User: What is the target?

Expert: It is an LprI N-terminal domain-containing protein (LprI is a lysozyme inhibitor) from Kingella denitrificans, possibly just one domain of it. The site is a largely helical surface of methionines and other nonpolar side chains, with some charged residues and adjoining loops.

User: The target sequence is: MKKYFISMMLLPALAMADGGELARCEQTFRDNMDIMAFPMYCTQNPTTPAQDAALQRHLEALNRCEAFAKRLPQTQYNQMMARLDAYVKPAALKVRALSDRPQEFQQYCTEQLGKAARLLQKY

The starting binder is this nanobody: QVQLQESGGGLVQAGGSLRLSCAASGSISSNYGMTWYRQAPGKQREWVATMDVFGSTYYASSVEGRFTLSRDNAKNTVYLQMNSLKPEDTAVYYCNLLRYYREYWGQGTQVTVSS

Here is the predicted structure of the unmutated complex.
């Protein structure tokens, strides 16, 4: 009973807690791609003080999620990283494809900078 | 606070090679991505190459096959190896840190490719 109870409690509790925090942190890492990584292909305007404050809160969330990710079992970590790579790769290939088409690249950047600004407001 | 130090620029003949470095210092020890841009006189800044936070590399079509990113994690340094340089590659090259995109621009390093 004690052996079975400990094993059963450990497994369900870790799965539910890690699953909820995993989803939140995976979304935070995706947000970082849209807020920070993808806009870096583009010429950017100076940020406002409100955006600077939101950037700082976003970075604090990233730090917490990096600490959480270090505690993940290797299998869950690898699966999360694979999903994040699948999120990043199409966008990076699009940027590469547009890199010698200035008008289309400018349109992409307008959209990405707008998305980054909207997502940053959530922090 | 993070500081970026760019180096490795210079004057080189067409067909030659240079290696640019972008070293990050300060409290940044995590795997962060880095992006290289360049700006030629009278032109808009253009994206050159990115190493993302996963270590994957992406290149603008104008430089793919000629430029290669690599990283030395012990030194927090990303390198841009530039081979088969062309006069069109003449520009000031800038690196930027993906995590702190606004606050951590280097001053740039001049690359001049003579014909």
């Amino acid at each position: 009973m004690k052996k079975y109870f400990i094993s059963m409690m450990l497994l369900p509790a870790l799965a539910m807690a890690d699953g909820g925090e995993l989803a939140r942190c995976e979304q935070t890492f995706r947000d970082n791609m849209d807020i920070m990584a993808f806009p870096m292909y583009c010429t950017q305007n100076p940020t406002t003080p409100a955006q600077d404050a939101a950037l700082q809160r976003h970075l604090e969330a990233l730090n917490r999620c990096e600490a959480f990710a270090k505690r993940l079992p290797q299998t869950q970590y690898n699966q999360m990283m694979a999903r994040l790579d699948a999120y990043v790769k199409p966008a990076a290939l699009k940027v590469r494809a547009l890199s010698d088409r200035p008008q289309e690249f400018q349109q992409y950047c307008t959209e990405q900078l707008g998305k980054a600004a909207r997502l940053l407001q959530k922090y | 606070q993070v500081q970026l130090q760019e180096s490795g620029g210079g004057l080189v003949q067409a067909g030659g090679s240079l290696r640019l470095s972008c070293a990050a210092s300060g409290s940044i020890s995590s795997n962060y991505g880095m992006t290289w841009y360049r700006q030629a006189p009278g032109k808009q800044r253009e994206w050159v190459a990115t190493m993302d936070v996963f270590g994957s590399t992406y290149y603008a079509s104008s430089v793919e096959g000629r430029f290669t990113l690599s990283r030395d994690n012990a030194k927090n340094t990303v390198y841009l190896q530039m081979n088969s340089l062309k006069p069109e590659d003449t520009a000031v090259y800038y690196c930027n840190l993906l995590r702190y995109y606004r606050e951590y621009w280097g001053q740039g390093t001049q690359v001049t490719v003579s014909s």

How should I read the trials?

Expert: Each is compared with the reference, the best design so far. All structures and outcomes come from computation, and none is confirmed by experiment. Numbering is sequential along each chain rather than an antibody scheme, and residues are the binder's unless marked as the target's.

User: Trial 1 combines Tyr58Glu in CDR2 with Tyr100Ala in CDR3. What happens?

Expert: Tyr58 rests on target Ala92, and Tyr100 on target Leu59. The variant is expected to be a weaker binder. It has no reliable pose, though losing aromatic cover over nonpolar residues is a plausible cause.

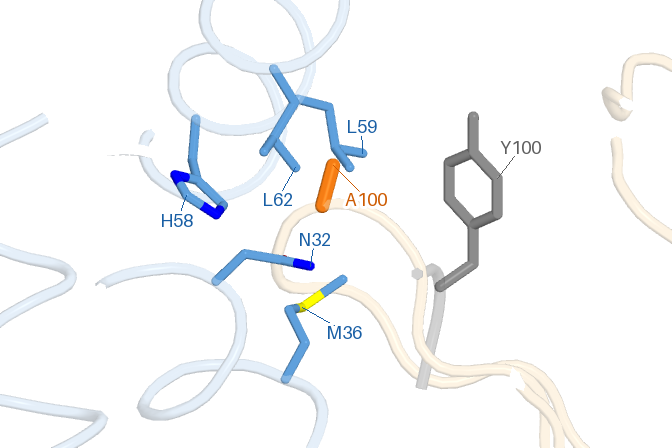
Tyr100Ala near target Met36, Leu59 and Leu62, with the old side chain gray, the new one orange and target residues blue. Dashes in these pictures mark polar contacts in a single prediction; a bond that most other predictions lack is treated as absent in the text.

User: What about Thr35Val with Arg99Tyr?

Expert: Thr35 in CDR1 grazes target Met40, while Arg99 in CDR3 hydrogen-bonds to target Asn63 and forms a salt bridge with target Glu66. Computed binding goes down. The placement is uncertain, and neither mutation can be singled out.

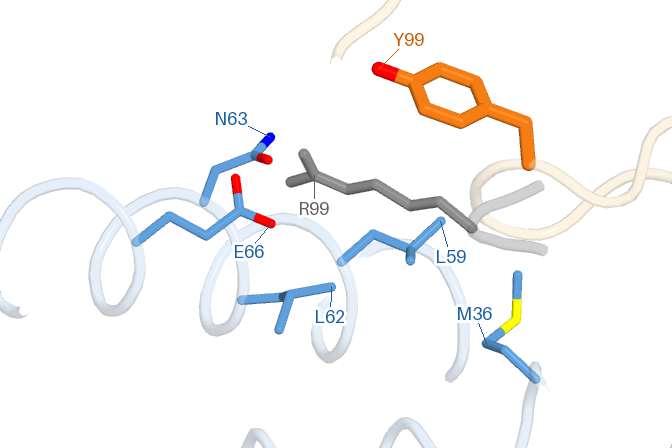
Arg99Tyr near target Asn63 and Glu66.

User: And Asn96Arg alone?

Expert: Asn96 in CDR3 lies against target Met40. The mutation is expected to reduce affinity. No dependable pose emerges; a long, charged side chain may be hard to accommodate in this version of the loop.

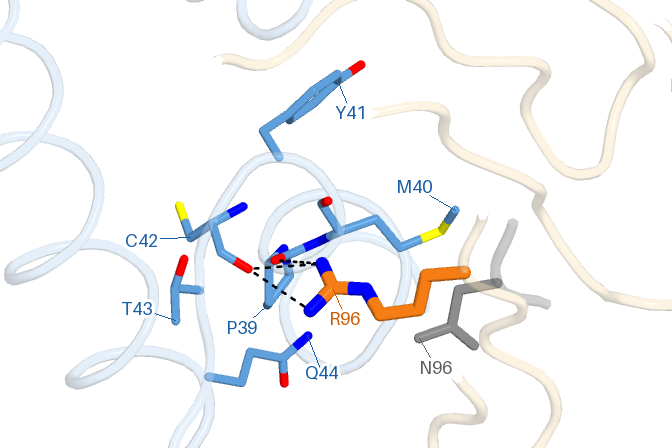
Asn96Arg near target Met40, Cys42 and Thr43.

User: How do Tyr58Thr and Tyr101Arg fare?

Expert: Tyr58 covers target Ala92, and Tyr101 in CDR3 meets target Met40 and Gln44. Computed binding falls. Both rings are gone, but without a trustworthy pose their separate costs are unknown.

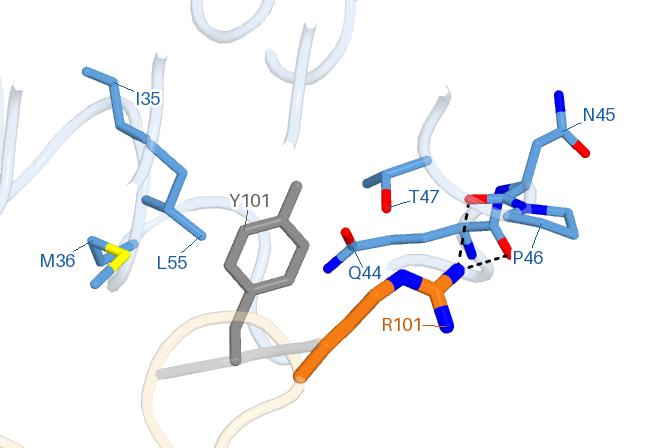
Tyr101Arg near target Met36, Gln44 and Pro46.

User: What do Arg99Gln and Tyr100Gly do?

Expert: They replace the residues that reach target Asn63, Glu66 and Leu59. A weaker binder is expected. The pose is unresolved, and glycine may leave the loop too flexible.

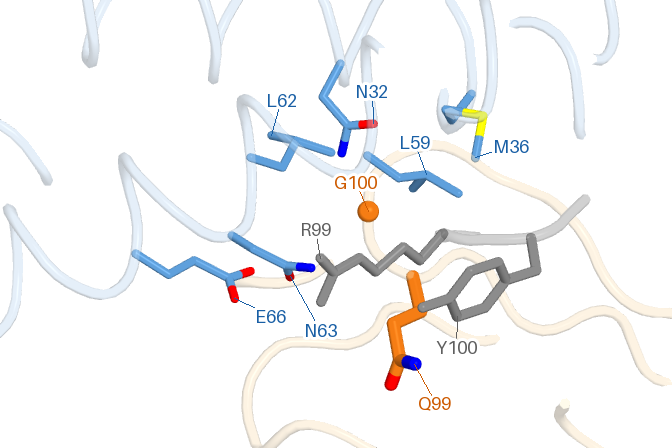
Arg99Gln and Tyr100Gly near target Leu59, Asn63 and Glu66.

User: Suppose Tyr58Gln, Asn96Tyr and Arg99Tyr come together?

Expert: The original residues touch target Ala92, Met40, and Asn63 and Glu66, respectively. This set is expected to reduce affinity. With no convincing placement, the cause stays open.

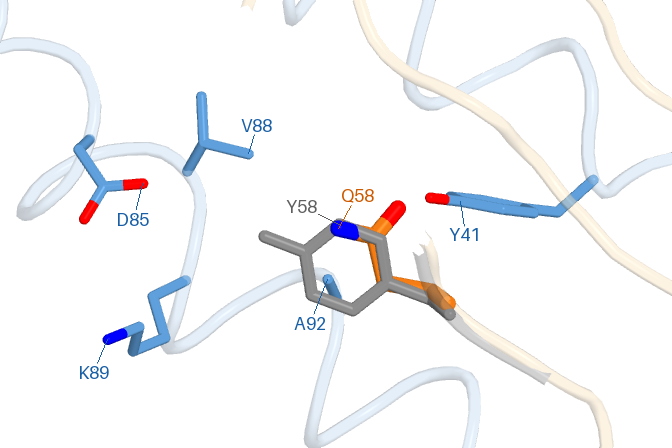
Tyr58Gln near target Val88, Lys89 and Ala92.

User: What about Phe54Ser with Leu97Arg?

Expert: Phe54 in CDR2 sits on target Leu84 and Val88, and Leu97 in CDR3 brushes target Met40. Computed binding drops, so the starting design remains the reference. The pose is unreliable, but a small, polar serine would probably cover that hydrophobic patch poorly.

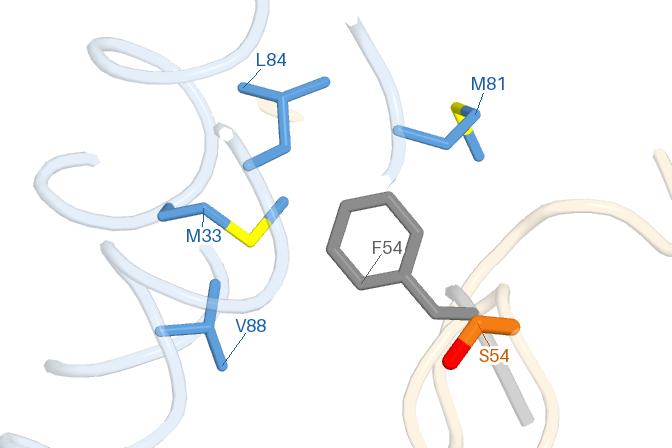
Phe54Ser near target Met33, Met81, Leu84 and Val88.

User: Trial 8 has Leu97Phe, Arg99His and Tyr101Lys. What is the result?

Expert: Leu97 skims target Met40, Arg99 engages target Asn63 and Glu66, and Tyr101 leans on target Met40 and Gln44. The variant is expected to be a far stronger binder and becomes the reference. The pose shifts: Phe97 still only skims target Met40, His99 lightly touches target Met36, and Lys101 has no stable partner. Unchanged Leu98 now packs against target Met36, so the gain may come from reseating the loop, with no single mutation credited.

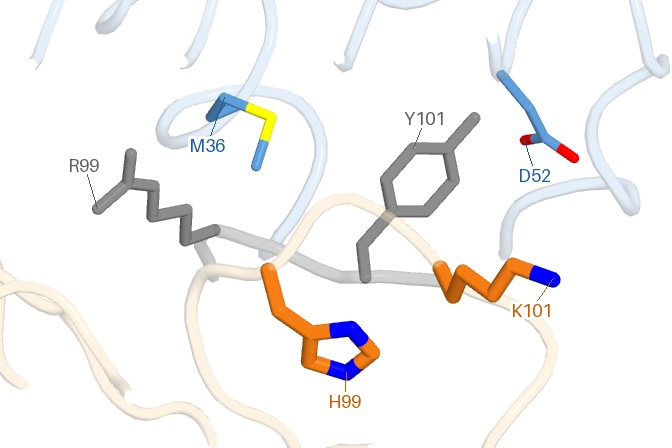
Arg99His and Tyr101Lys near target Met36 and Asp52.

User: What follows from Tyr59Ala with His99Arg?

Expert: Tyr59 in CDR2 grazes target Arg96, as His99 does target Met36. Computed binding is about unchanged, and the reference stays. Ala59 keeps the faint contact, while Arg99 packs on target Leu62 and regains its bonds to target Asn63 and Glu66. Those polar bonds seem to offer little net advantage.

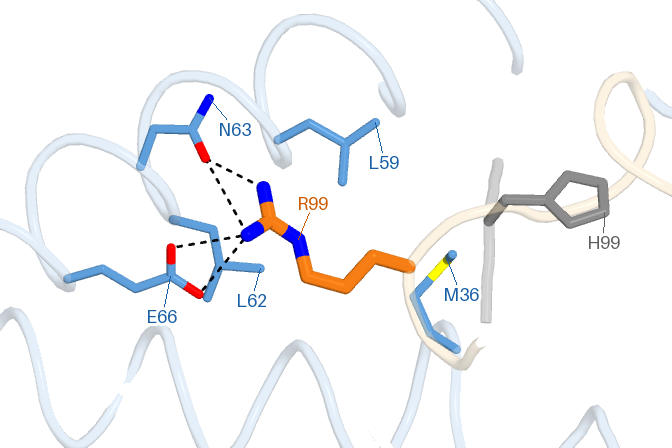
His99Arg near target Leu62, Asn63 and Glu66.

User: What does Asn96Arg do on this reference?

Expert: Asn96 now makes only marginal contact with target Met40. The mutation is expected to enhance affinity and is carried forward. Arg96 hydrogen-bonds to the backbone of target Cys42, and framework residues Tyr37, Arg45 and Trp105 gain packing on target Thr43. Given the opposite outcome in trial 3, arginine's reach probably helps only with the altered loop and pose.

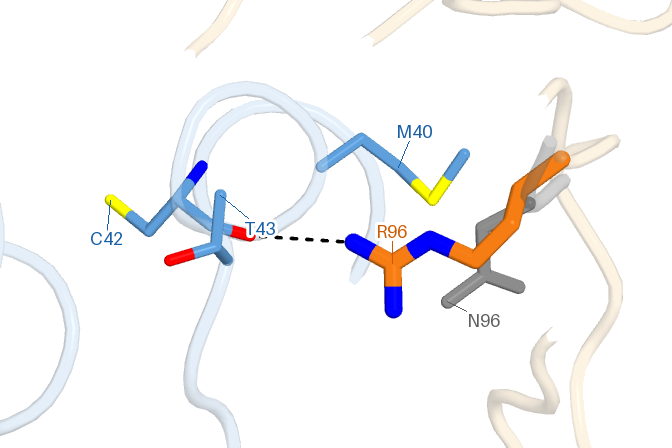
Asn96Arg near target Met40, Cys42 and Thr43.

User: And Tyr59Ala with Tyr100Val?

Expert: Tyr59 lightly touches target Arg96, and Tyr100 brushes target Met36 and Leu55. Computed binding goes up, and both mutations join the reference. Ala59 keeps its light touch and Val100 has no lasting contact. Arg102 gains a salt bridge with target Asp52, while Arg96 loses its bond to target Cys42 and Trp105 leaves target Thr43. The loop may settle better, though the mutations' shares cannot be separated.

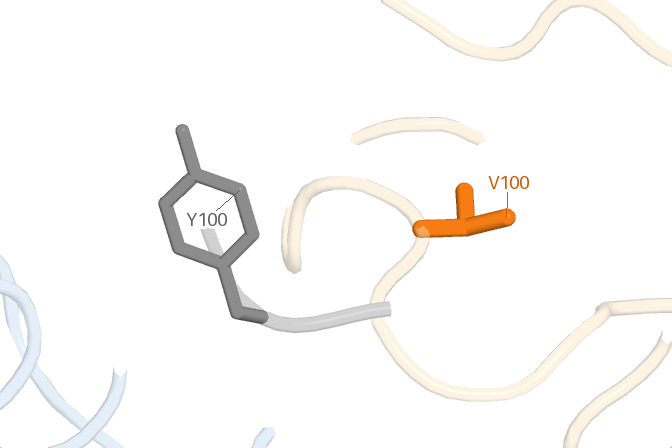
Tyr100Val, with no target residue close enough to be drawn.

User: How does Lys101Phe fare?

Expert: Lys101 has no consistent contact with the target. With phenylalanine there, a much weaker binder is expected. No reliable pose remains, so contacts cannot explain it; lysine may favor a useful loop shape or suit an exposed position.

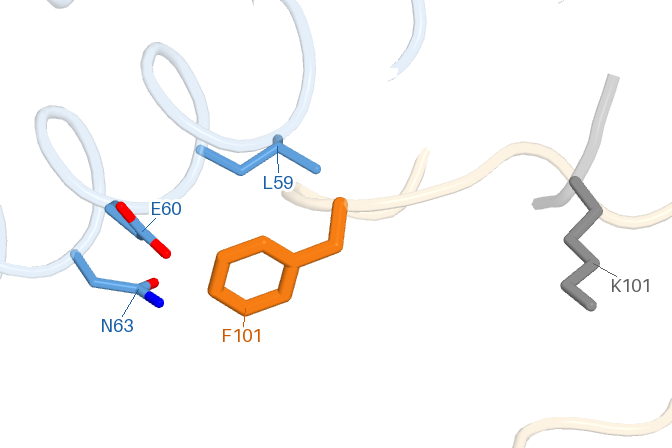
Lys101Phe near target Leu59, Glu60 and Asn63.

User: What about Thr35Leu, Arg96Tyr and Leu98Phe?

Expert: Thr35 packs on target Met40, Arg96 grazes target Met40 and Asn45, and Leu98 nestles against target Met36, Ala37 and Met40. Computed binding goes down sharply. Leu35 reaches target Met40 and Tyr41, and Tyr96 meets target Met40, but Phe98 retains only target Ala37. Framework Trp47 and Ser61 lose their packing on target Phe105 and Asp100, respectively. The added bulk may keep the binder from seating closely.

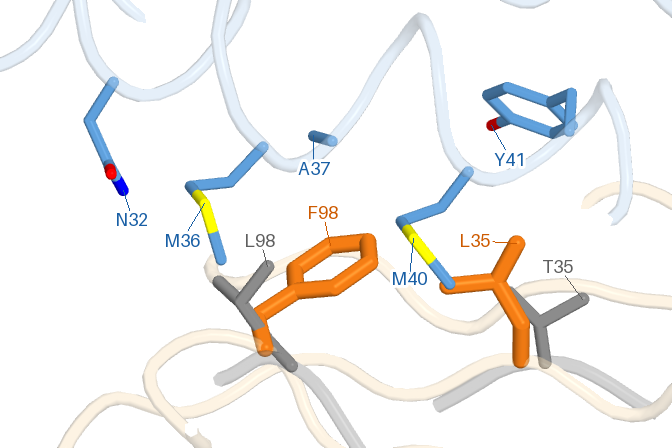
Thr35Leu and Leu98Phe near target Met36, Ala37, Met40 and Tyr41.

User: What does Asp52Thr do?

Expert: Binder Asp52 in CDR2 sits near another negative charge, target Asp85. The mutation is expected to reduce affinity. Thr52 packs on target Val88 and Arg96 hydrogen-bonds to target Asn45, but Thr35 loses its packing on target Met40, and Ser61 on target Asp100. Those losses may outweigh any relief from repulsion.

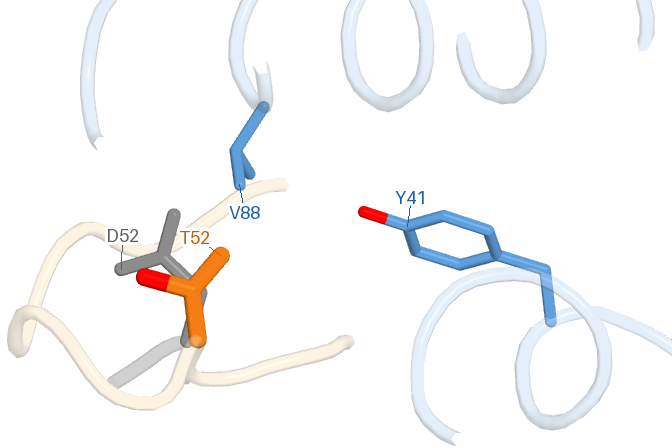
Asp52Thr near target Tyr41 and Val88.

User: And Asp52Thr together with Lys101Phe?

Expert: Binder Asp52 neighbors target Asp85, and Lys101 lacks a regular partner. The pair is expected to reduce affinity greatly. Thr52 just brushes target Val88, and Ser61 again loses its packing on target Asp100. Phe101 packs against target Met36, Pro46 and Leu55, so added hydrophobic contact does not ensure a better prediction.

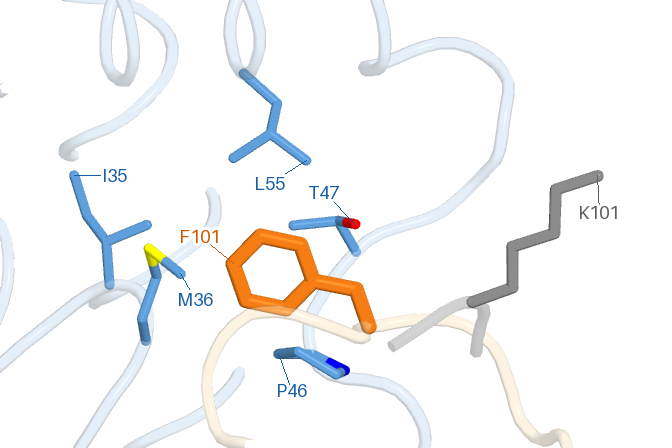
Lys101Phe near target Met36, Pro46 and Leu55.

User: What happens with Val100Gly and Lys101Phe?

Expert: Neither old residue holds a steady target contact. Computed binding falls steeply. Gly100 finds no stable partner, and Phe101 only grazes target Met36. Thr35 loses its packing on target Met40, Leu98 on target Met36, and the Arg102 salt bridge to target Asp52 breaks, suggesting a disturbed loop.

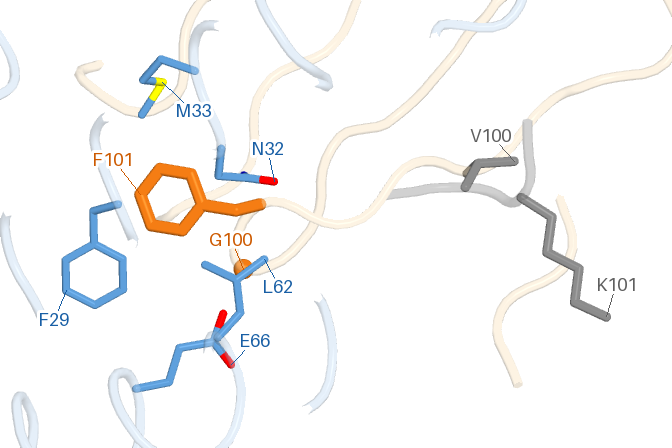
Val100Gly and Lys101Phe near target Asn32, Met33 and Leu62.

User: What about Val100Gly by itself?

Expert: Val100 makes no persistent contact with the target. The variant is expected to be a weaker binder. Gly100 brushes target Met36 and Leu55, and Arg96 gains packing on target Met40, which does not explain the decline. Branched valine may restrain the loop better than glycine.

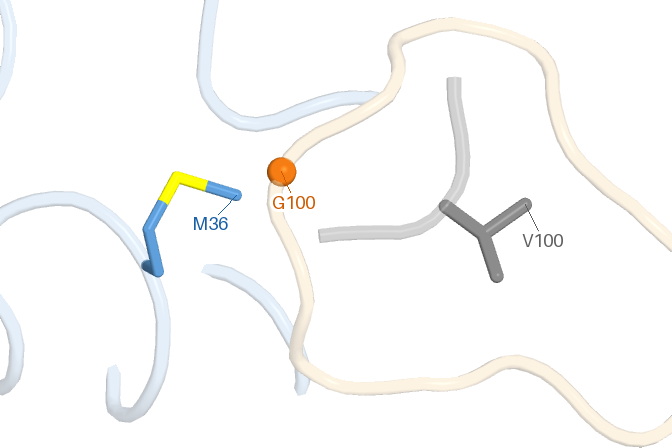
Val100Gly near target Met36.

User: Which design is best overall?

Expert: The one from trial 11, carrying Tyr59Ala, Asn96Arg, Leu97Phe, Arg99His, Tyr100Val and Tyr101Lys. It has a confidently modelled interface and is expected to be a far stronger binder than the start.

Its sequence is: QVQLQESGGGLVQAGGSLRLSCAASGSISSNYGMTWYRQAPGKQREWVATMDVFGSTYAASSVEGRFTLSRDNAKNTVYLQMNSLKPEDTAVYYCRFLHVKREYWGQGTQVTVSS

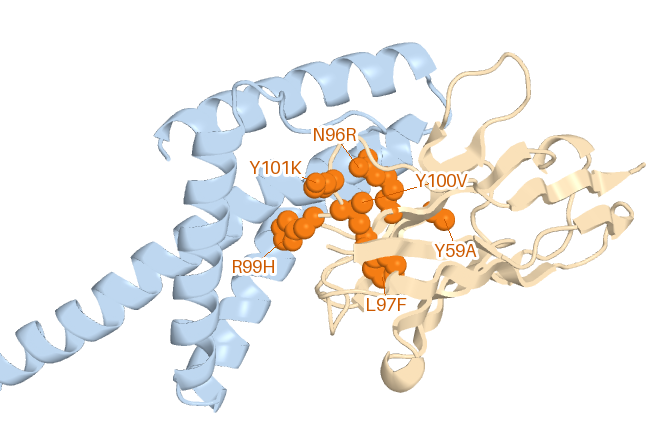
The final complex, with the target pale blue, the binder pale orange and side chains that differ from the start as orange spheres.

User: What does this target want from a binder?

Expert: The predictions favor close nonpolar packing. Thr35, Tyr37 and Leu98 surround target Met40, with Tyr37 also hydrogen-bonding to its backbone and Leu98 extending to target Met36 and Ala37. Aromatic rings cover the rest: Phe54 on target Met33, Met81, Leu84 and Val88, Tyr58 on target Ala92 and Leu93, and Trp47 on target Tyr41, Val95 and Phe105. Several of these were never varied, and the others only in combination.

Polar partners complete the modelled interface: Ser61 with target Ser99, His99 with target Asn32, Glu64 with target Arg96, and Arg102 with target Asp52. With this CDR3, the predictions also favor arginine at binder position 96, valine at 100 and lysine at 101, despite their sparse contacts. They disfavor glycine at 100, phenylalanine at 101, threonine at 52, and larger side chains at 35 and 98 combined with tyrosine at 96.